# A nanobody against ribosomal protein eL31

The target was eL31 from Thermoprotei, a protein of the large ribosomal subunit. Its binding site lay along β-strands and neighbouring helices, where aliphatic and aromatic side chains sat close to several basic ones.

Target sequence: MATKEKEEKSVSVVVIPLRKAYYVPRPKRANKAVKLVREYVQRHFKVDEVKISNDLNEFIWSRNREKPPRRVKVSVRIIEEEESKIAIVSLAGETPS

Starting binder, a 126-residue nanobody (VHH): QVQLVESGGGLVQAGGSLRLSCAASGRISRDDTFGWFRQAPGKEREIVGAIIGDYDPEYYADSVRGRVTISRDYAQNTVYLQMNSLKPEDTAVYYCAAADSDGFVIFDDEKYYDYWGQGTQVTVSS

All structures and binding changes described here were computed, and none was checked by experiment. Each mutant carried one substitution and was compared with the parent, meaning the best design up to that point. Residues are numbered sequentially along each chain, without an antibody numbering scheme.

## The CDR2 contact with target Val13

The first substitution, p.Tyr59Leu, replaced a CDR2 tyrosine that rested against target Val13. Predicted binding was essentially unchanged, and the starting design remained the parent. Leucine still reached Val13, although binder Phe107 lost its contacts with target Val15 and Lys73. An aliphatic side chain apparently served this nonpolar contact about as well as a ring.

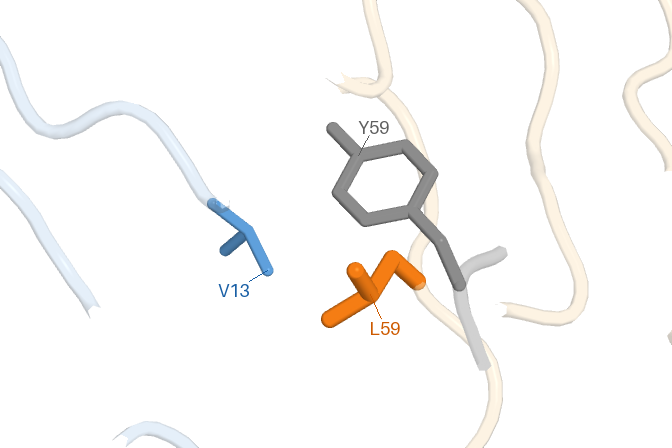
Binder p.Tyr59Leu beside target Val13, with the old side chain in gray, the new one in orange and the target in blue. Each close-up shows one of several predicted models, with close polar atoms joined by dashes; the text counts only contacts that most of the models share.

## CDR3 along the target's helices and strand

In CDR3, Tyr112 lay against target His44 and formed a hydrogen bond with it. The substitution p.Tyr112Asp was predicted to weaken binding greatly and was dropped. The mutant could not be placed reliably on the target, so its contacts were unknown. Aspartate can accept hydrogen bonds, but it probably lacked the reach and broad surface of tyrosine.

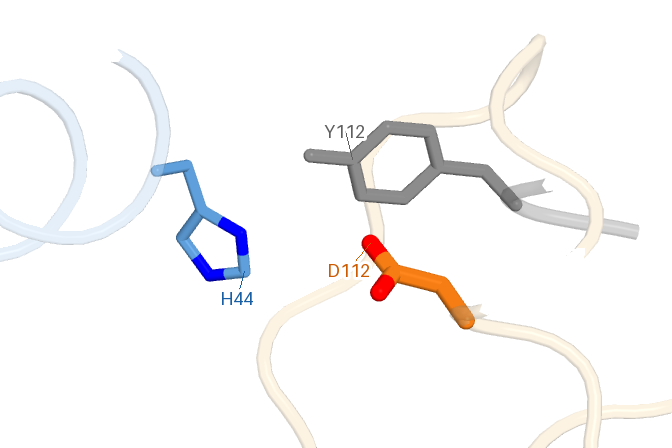
Binder p.Tyr112Asp with target His44.

The substitution p.Asp102Glu lengthened a CDR3 side chain that formed a salt bridge with target Arg19. It was predicted to weaken binding, and Asp102 stayed. No dependable model of the complex emerged. Since the charge was conserved, the cost may have come from the geometry or flexibility of the extra methylene group.

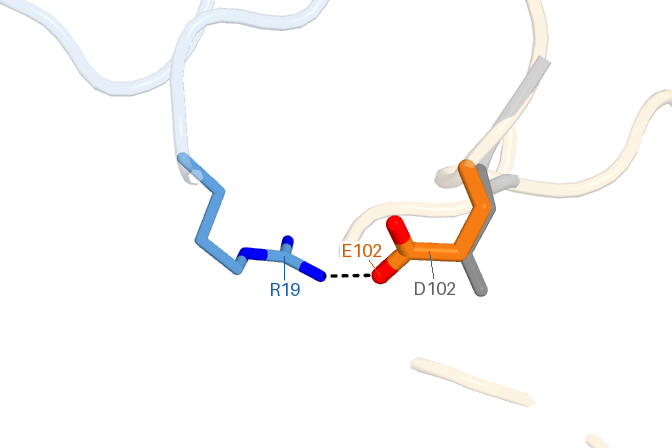
Binder p.Asp102Glu with target Arg19.

With p.Tyr112Ile, a branched hydrocarbon replaced the ring and hydroxyl that had engaged target His44. Predicted binding fell sharply, so the parent was retained. The mutant's position on the target was uncertain, but the result suggested that hydrophobicity alone could not stand in for tyrosine.

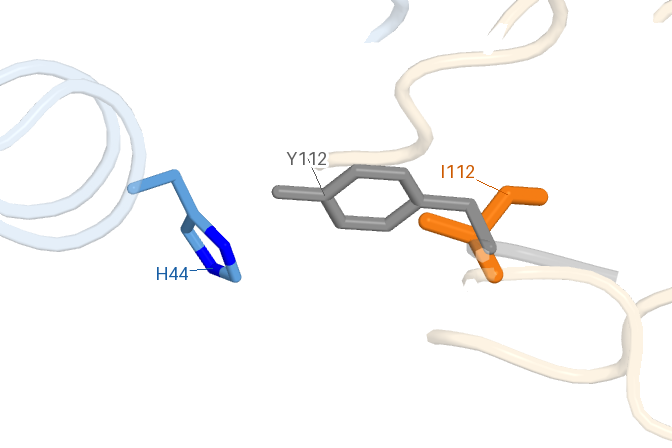
Binder p.Tyr112Ile, overlaid on the parent's pose, with target His44.

Another mutant, p.Tyr112Gln, offered a neutral amide in place of the same partner of target His44. This was also predicted to weaken binding severely, gave no trustworthy complex and was set aside. Acidic, aliphatic and amide replacements had all fared poorly, which implied that His44 was best matched by a flat ring and a hydrogen-bonding group together.

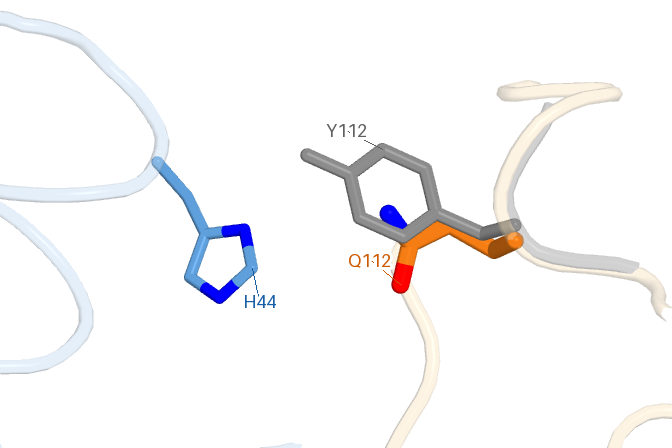
Binder p.Tyr112Gln, overlaid on the parent's pose, with target His44.

The substitution p.Gly103Phe added a large side chain to a CDR3 position that had only grazed target Val15 and Pro17. A large loss of binding was predicted, and glycine was kept. The bound arrangement was unresolved. The ring may have lacked room, or the loop may have needed backbone angles that glycine adopts more easily than other residues.

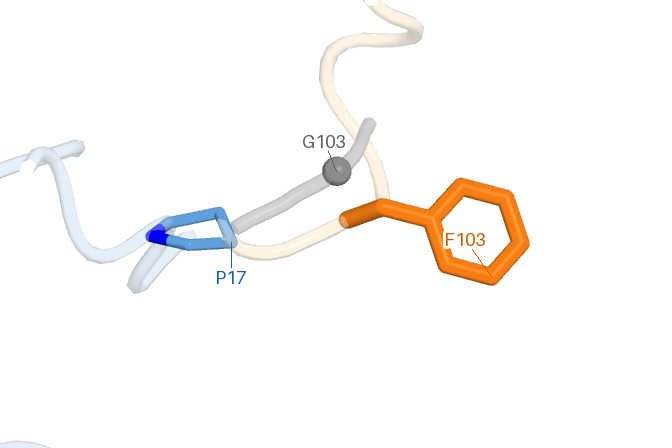
Binder p.Gly103Phe near target Pro17.

Binder Ile106 nestled against target Val14 and Phe45, and p.Ile106Phe made it aromatic. The change was predicted to weaken binding substantially and was not adopted. There was no reliable structure to inspect, but a longer, rigid ring plausibly crowded a space that accommodated isoleucine.

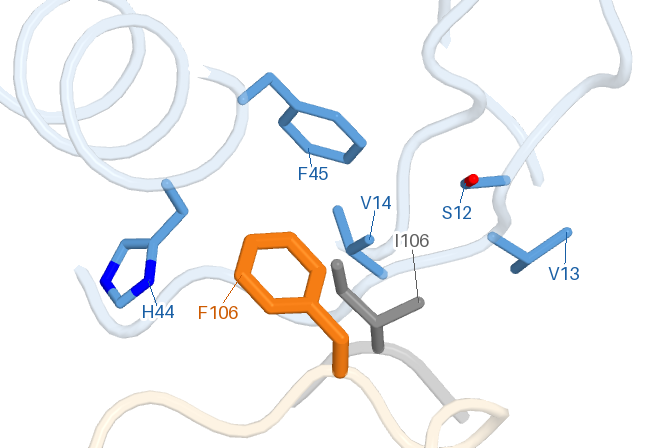
Binder p.Ile106Phe, overlaid on the parent's pose, with target residues including Val14, His44 and Phe45.

Next door, p.Val105Phe altered a residue whose main chain was hydrogen-bonded to that of target Val15. Modelled binding became much weaker, so valine stayed. The mutant had no well-defined placement. Although phenylalanine has the same backbone groups, its bulk may have kept the two chains from approaching closely enough to pair.

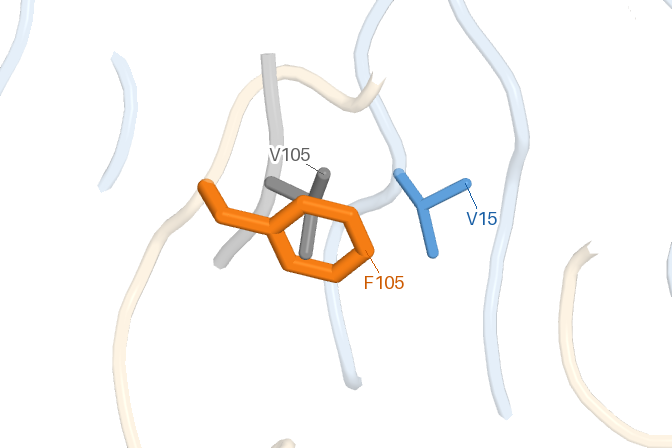
Binder p.Val105Phe, overlaid on the parent's pose, with target Val15.

Binder Phe107 shared a main-chain hydrogen bond with target Val13 and made packing contacts with Val13, Val15 and Lys73. The substitution p.Phe107Ile was predicted to strengthen binding greatly, and this mutant became the parent. Ile107 kept the hydrogen bond and the packing with Val13 but gave up the other contacts, while binder Ile106 lost its contact with target Val14. These losses did not explain the gain. One possibility is that isoleucine, being β-branched, favored the extended backbone needed to pair with the target strand.

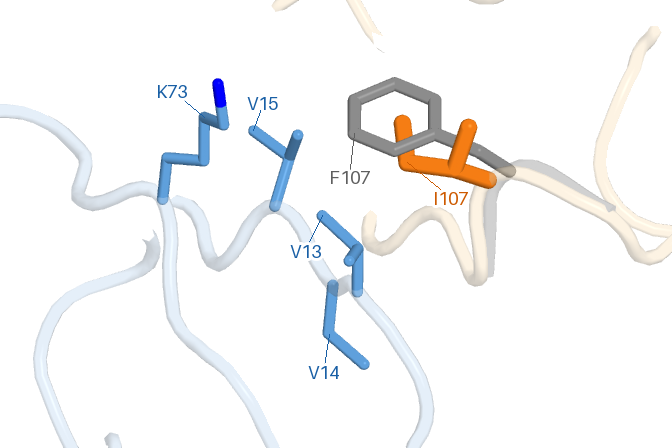
Binder p.Phe107Ile with target Val13, Val14, Val15 and Lys73.

## CDR1 and CDR2 near target Arg71 and Lys73

In the new parent, CDR1 residue Asp31 met target Arg71 through a salt bridge, a backbone hydrogen bond and close packing. The substitution p.Asp31Thr was predicted to weaken binding and was discarded. Threonine made no persistent contact with the target, and binder Ile52 lost its packing against target Lys73. Binder Asp32 took up a salt bridge with Arg71, but that charge pair seemingly did not make up for what was lost.

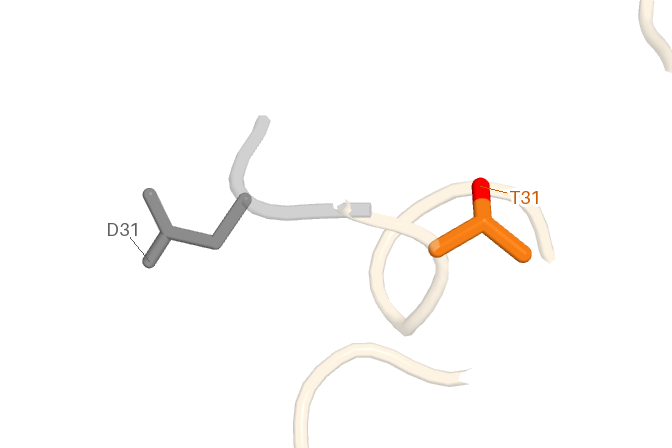
Binder p.Asp31Thr, with the parent overlaid on the mutant's pose and no target residue near enough to draw.

The substitution p.Ile52Leu moved the branch point of a CDR2 side chain that touched target Val15 and Lys73. It left predicted binding about where it had been, and the parent kept isoleucine. Leu52 contacted Lys73 but no longer Val15. In this setting, the similar size and hydrophobicity of the two isomers appeared to make them interchangeable.

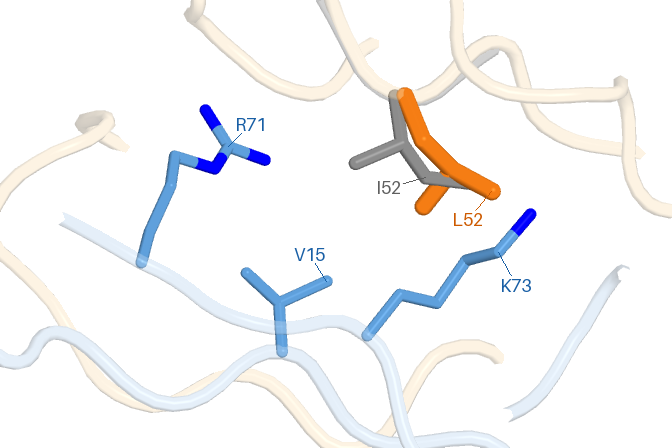
Binder p.Ile52Leu with target Val15, Arg71 and Lys73.

## The target's Val13–Ile16 strand and its neighbours

Binder Ile107 leaned on target Val13 and paired with its backbone, and p.Ile107Asn made this side chain polar. The prediction was for far weaker binding, so Ile107 was retained. No convincing complex was obtained. Asparagine offers little nonpolar surface and is less inclined to form strands than either isoleucine or phenylalanine, and both properties could have mattered.

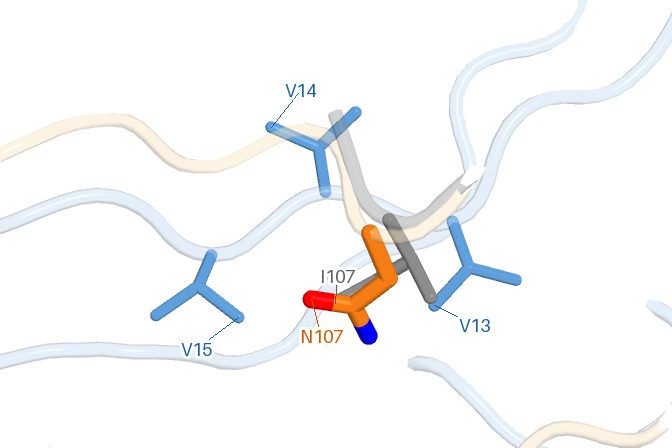
Binder p.Ile107Asn, overlaid on the parent's pose, with target Val13, Val14 and Val15.

In CDR2, p.Asp56Leu removed an acidic group that had only brushed target Lys73. This was predicted to strengthen binding, and the mutant became the parent, carrying p.Asp56Leu/p.Phe107Ile. Leu56 itself made only glancing contact with target Val15, Arg71 and Lys73, but binder Glu58 gained a backbone hydrogen bond to Lys73. Leucine may have helped the loop settle against the target. Aspartate had formed no salt bridge here, so it probably earned little in return for the cost of shedding water.

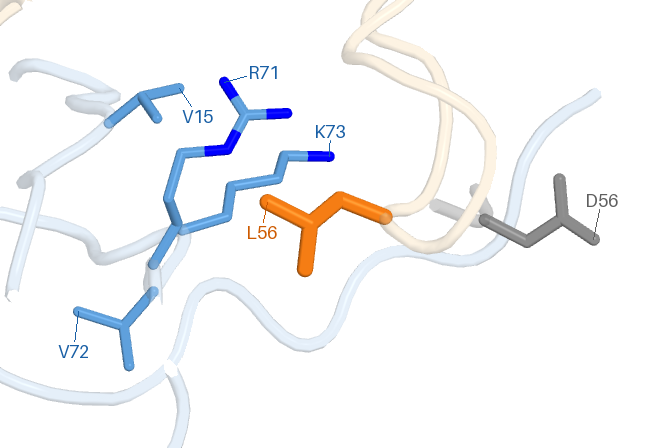
Binder p.Asp56Leu, with the parent overlaid on the mutant's pose, beside target Val15, Arg71, Val72 and Lys73.

The substitution p.Ile52Val trimmed one carbon from the side chain that spanned target Val15 and Lys73. Binding was predicted to weaken, and the parent stood. Valine kept the Val15 contact but lost Lys73, suggesting that it was too short to bridge them.

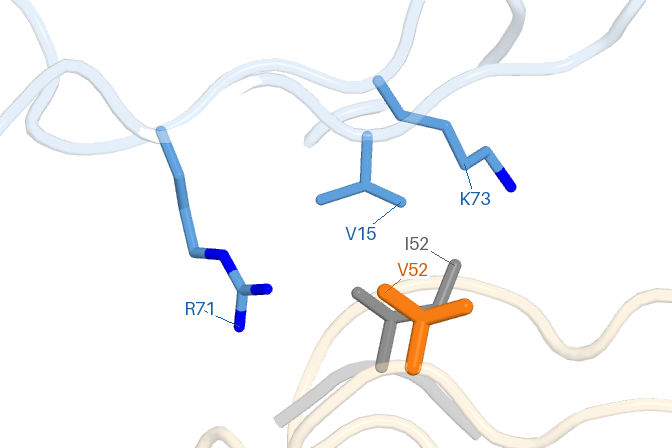
Binder p.Ile52Val with target Val15, Arg71 and Lys73.

CDR3 residue Phe104 sat between strand and helix, among target Val14, Ile16, Tyr40 and His44. Enlarging it with p.Phe104Trp was predicted to weaken binding drastically, and the substitution was not kept. The mutant's contacts could not be established. The larger indole ring probably exceeded the space available between these target side chains.

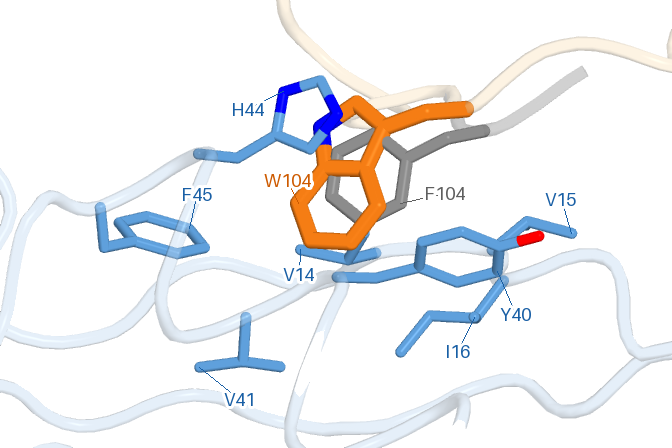
Binder p.Phe104Trp among target residues including Val14, Ile16, Tyr40, His44 and Phe45.

## CDR2 over the target's Arg71–Lys73 strand

The substitution p.Ile52Leu was made again, now in the parent containing Leu56, where Ile52 still touched target Val15 and Lys73. It was predicted to strengthen binding and was carried forward. Leu52 held both contacts and added a backbone hydrogen bond to target Arg71. That arginine also gained packing from binder Asp31 and Leu56 and a hydrogen bond from binder Thr33. The two backgrounds for this substitution differed only at position 56, so its benefit appeared to depend on Leu56, perhaps because the leucines together seated CDR1 and CDR2 more closely. A neutral substitution can thus be worth revisiting after a nearby residue changes.

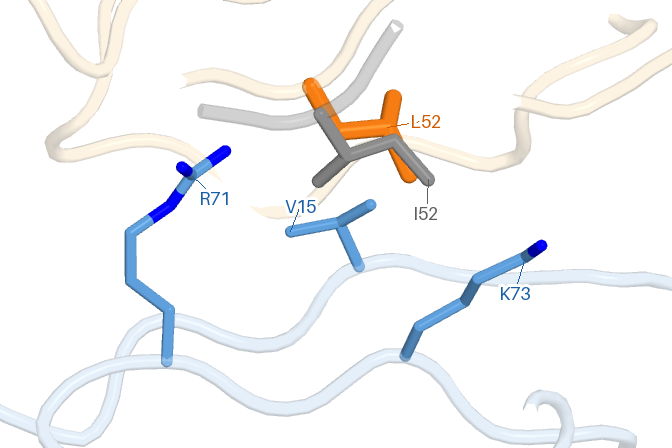
Binder p.Ile52Leu beside target Val15, Arg71 and Lys73.

With p.Leu52Gln, an amide replaced the hydrocarbon tip of the residue that now contacted target Val15, Arg71 and Lys73. Computed binding dropped steeply, and Leu52 stayed. Glutamine retained Val15 but lost both the Lys73 packing and the hydrogen bond to Arg71. Taken with the valine and isoleucine results, this suggested that the position needed both sufficient reach and nonpolar character.

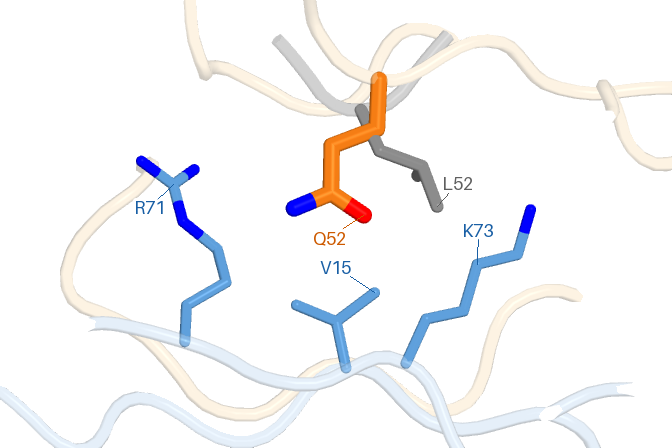
Binder p.Leu52Gln with target Val15, Arg71 and Lys73.

By this stage binder Leu56 lay across target Arg71, Val72 and Lys73. The substitution p.Leu56Arg was predicted to weaken binding and was rejected. Arg56 only skimmed target Lys73 and Glu94. Binder Tyr55 gained packing with Lys73, but binder Pro57 and Glu58 lost their packing and backbone hydrogen bond, respectively, with that lysine. The bond from binder Thr33 to target Arg71 also disappeared. Charge repulsion may have shifted the loop, whereas leucine could rest on the hydrocarbon stems of the target's basic side chains.

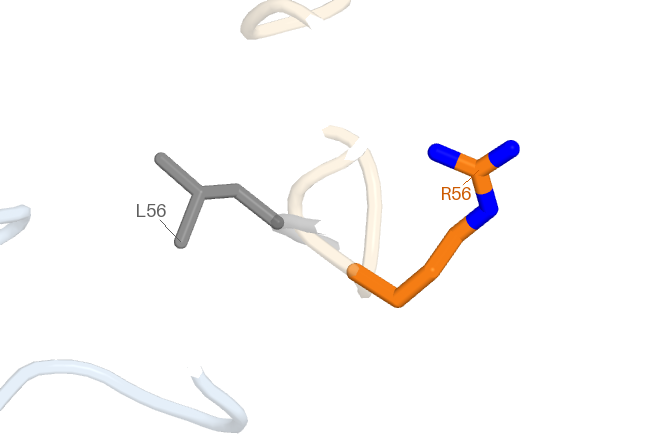
Binder p.Leu56Arg, with the parent overlaid on the mutant's pose and no target residue close enough to show.

## The pocket between strand and helix

The substitution p.Phe104Gln put a flexible polar side chain in place of the ring surrounded by target Val14, Ile16, Tyr40, His44 and, in this parent, Phe45. It was predicted to weaken binding greatly, and the parent was unchanged. The complex could not be modelled with confidence. Since tryptophan had also been costly, the pocket seemed to call for a nonpolar group of about phenylalanine's size and shape.

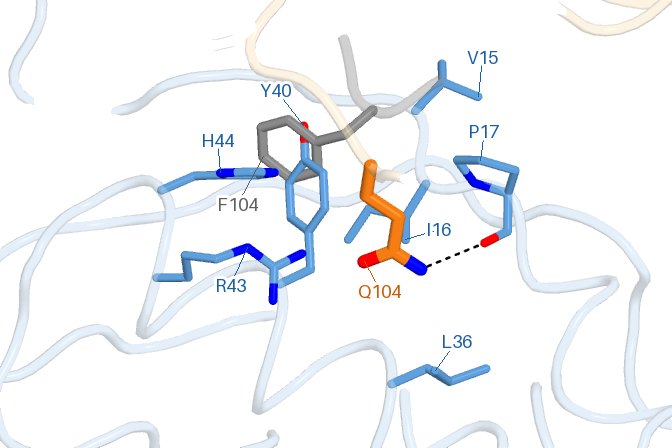
Binder p.Phe104Gln with target residues including Val15, Ile16, Tyr40 and His44.

## The whole interface

The best design carried p.Ile52Leu/p.Asp56Leu/p.Phe107Ile. It was predicted to bind much more strongly than the starting nanobody, and its interface was modelled with confidence.

Final sequence: QVQLVESGGGLVQAGGSLRLSCAASGRISRDDTFGWFRQAPGKEREIVGAILGDYLPEYYADSVRGRVTISRDYAQNTVYLQMNSLKPEDTAVYYCAAADSDGFVIIDDEKYYDYWGQGTQVTVSS

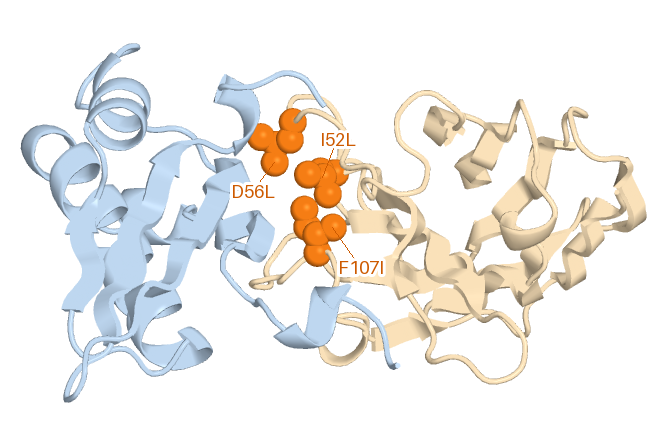
The final complex, with the target in pale blue, the binder in pale orange and the side chains that differ from the start as orange spheres.

The predictions favored a CDR3 that paired its backbone with target Val15 and Val13 through binder Val105 and Ile107, with β-branched hydrophobic residues throughout positions 105 to 107. Around that segment, they favored Phe104 in the pocket between strand and helix, Tyr112 against target His44, the short acidic Asp102 opposite target Arg19, and glycine at 103.

At target Arg71 and Lys73, the preferred binder combined nonpolar packing with hydrogen bonds, many involving backbone. Leucines at 52 and 56 did best together, aspartate was preferred over threonine at 31, and position 59 accepted either tyrosine or leucine against target Val13 in the starting design. The changes to avoid, according to the predictions, were added aromatic bulk at binder positions 103 to 106, polar side chains at 52, 104 or 107, a shorter side chain at 52, charge of either sign at 56, and loss of the tyrosine at 112.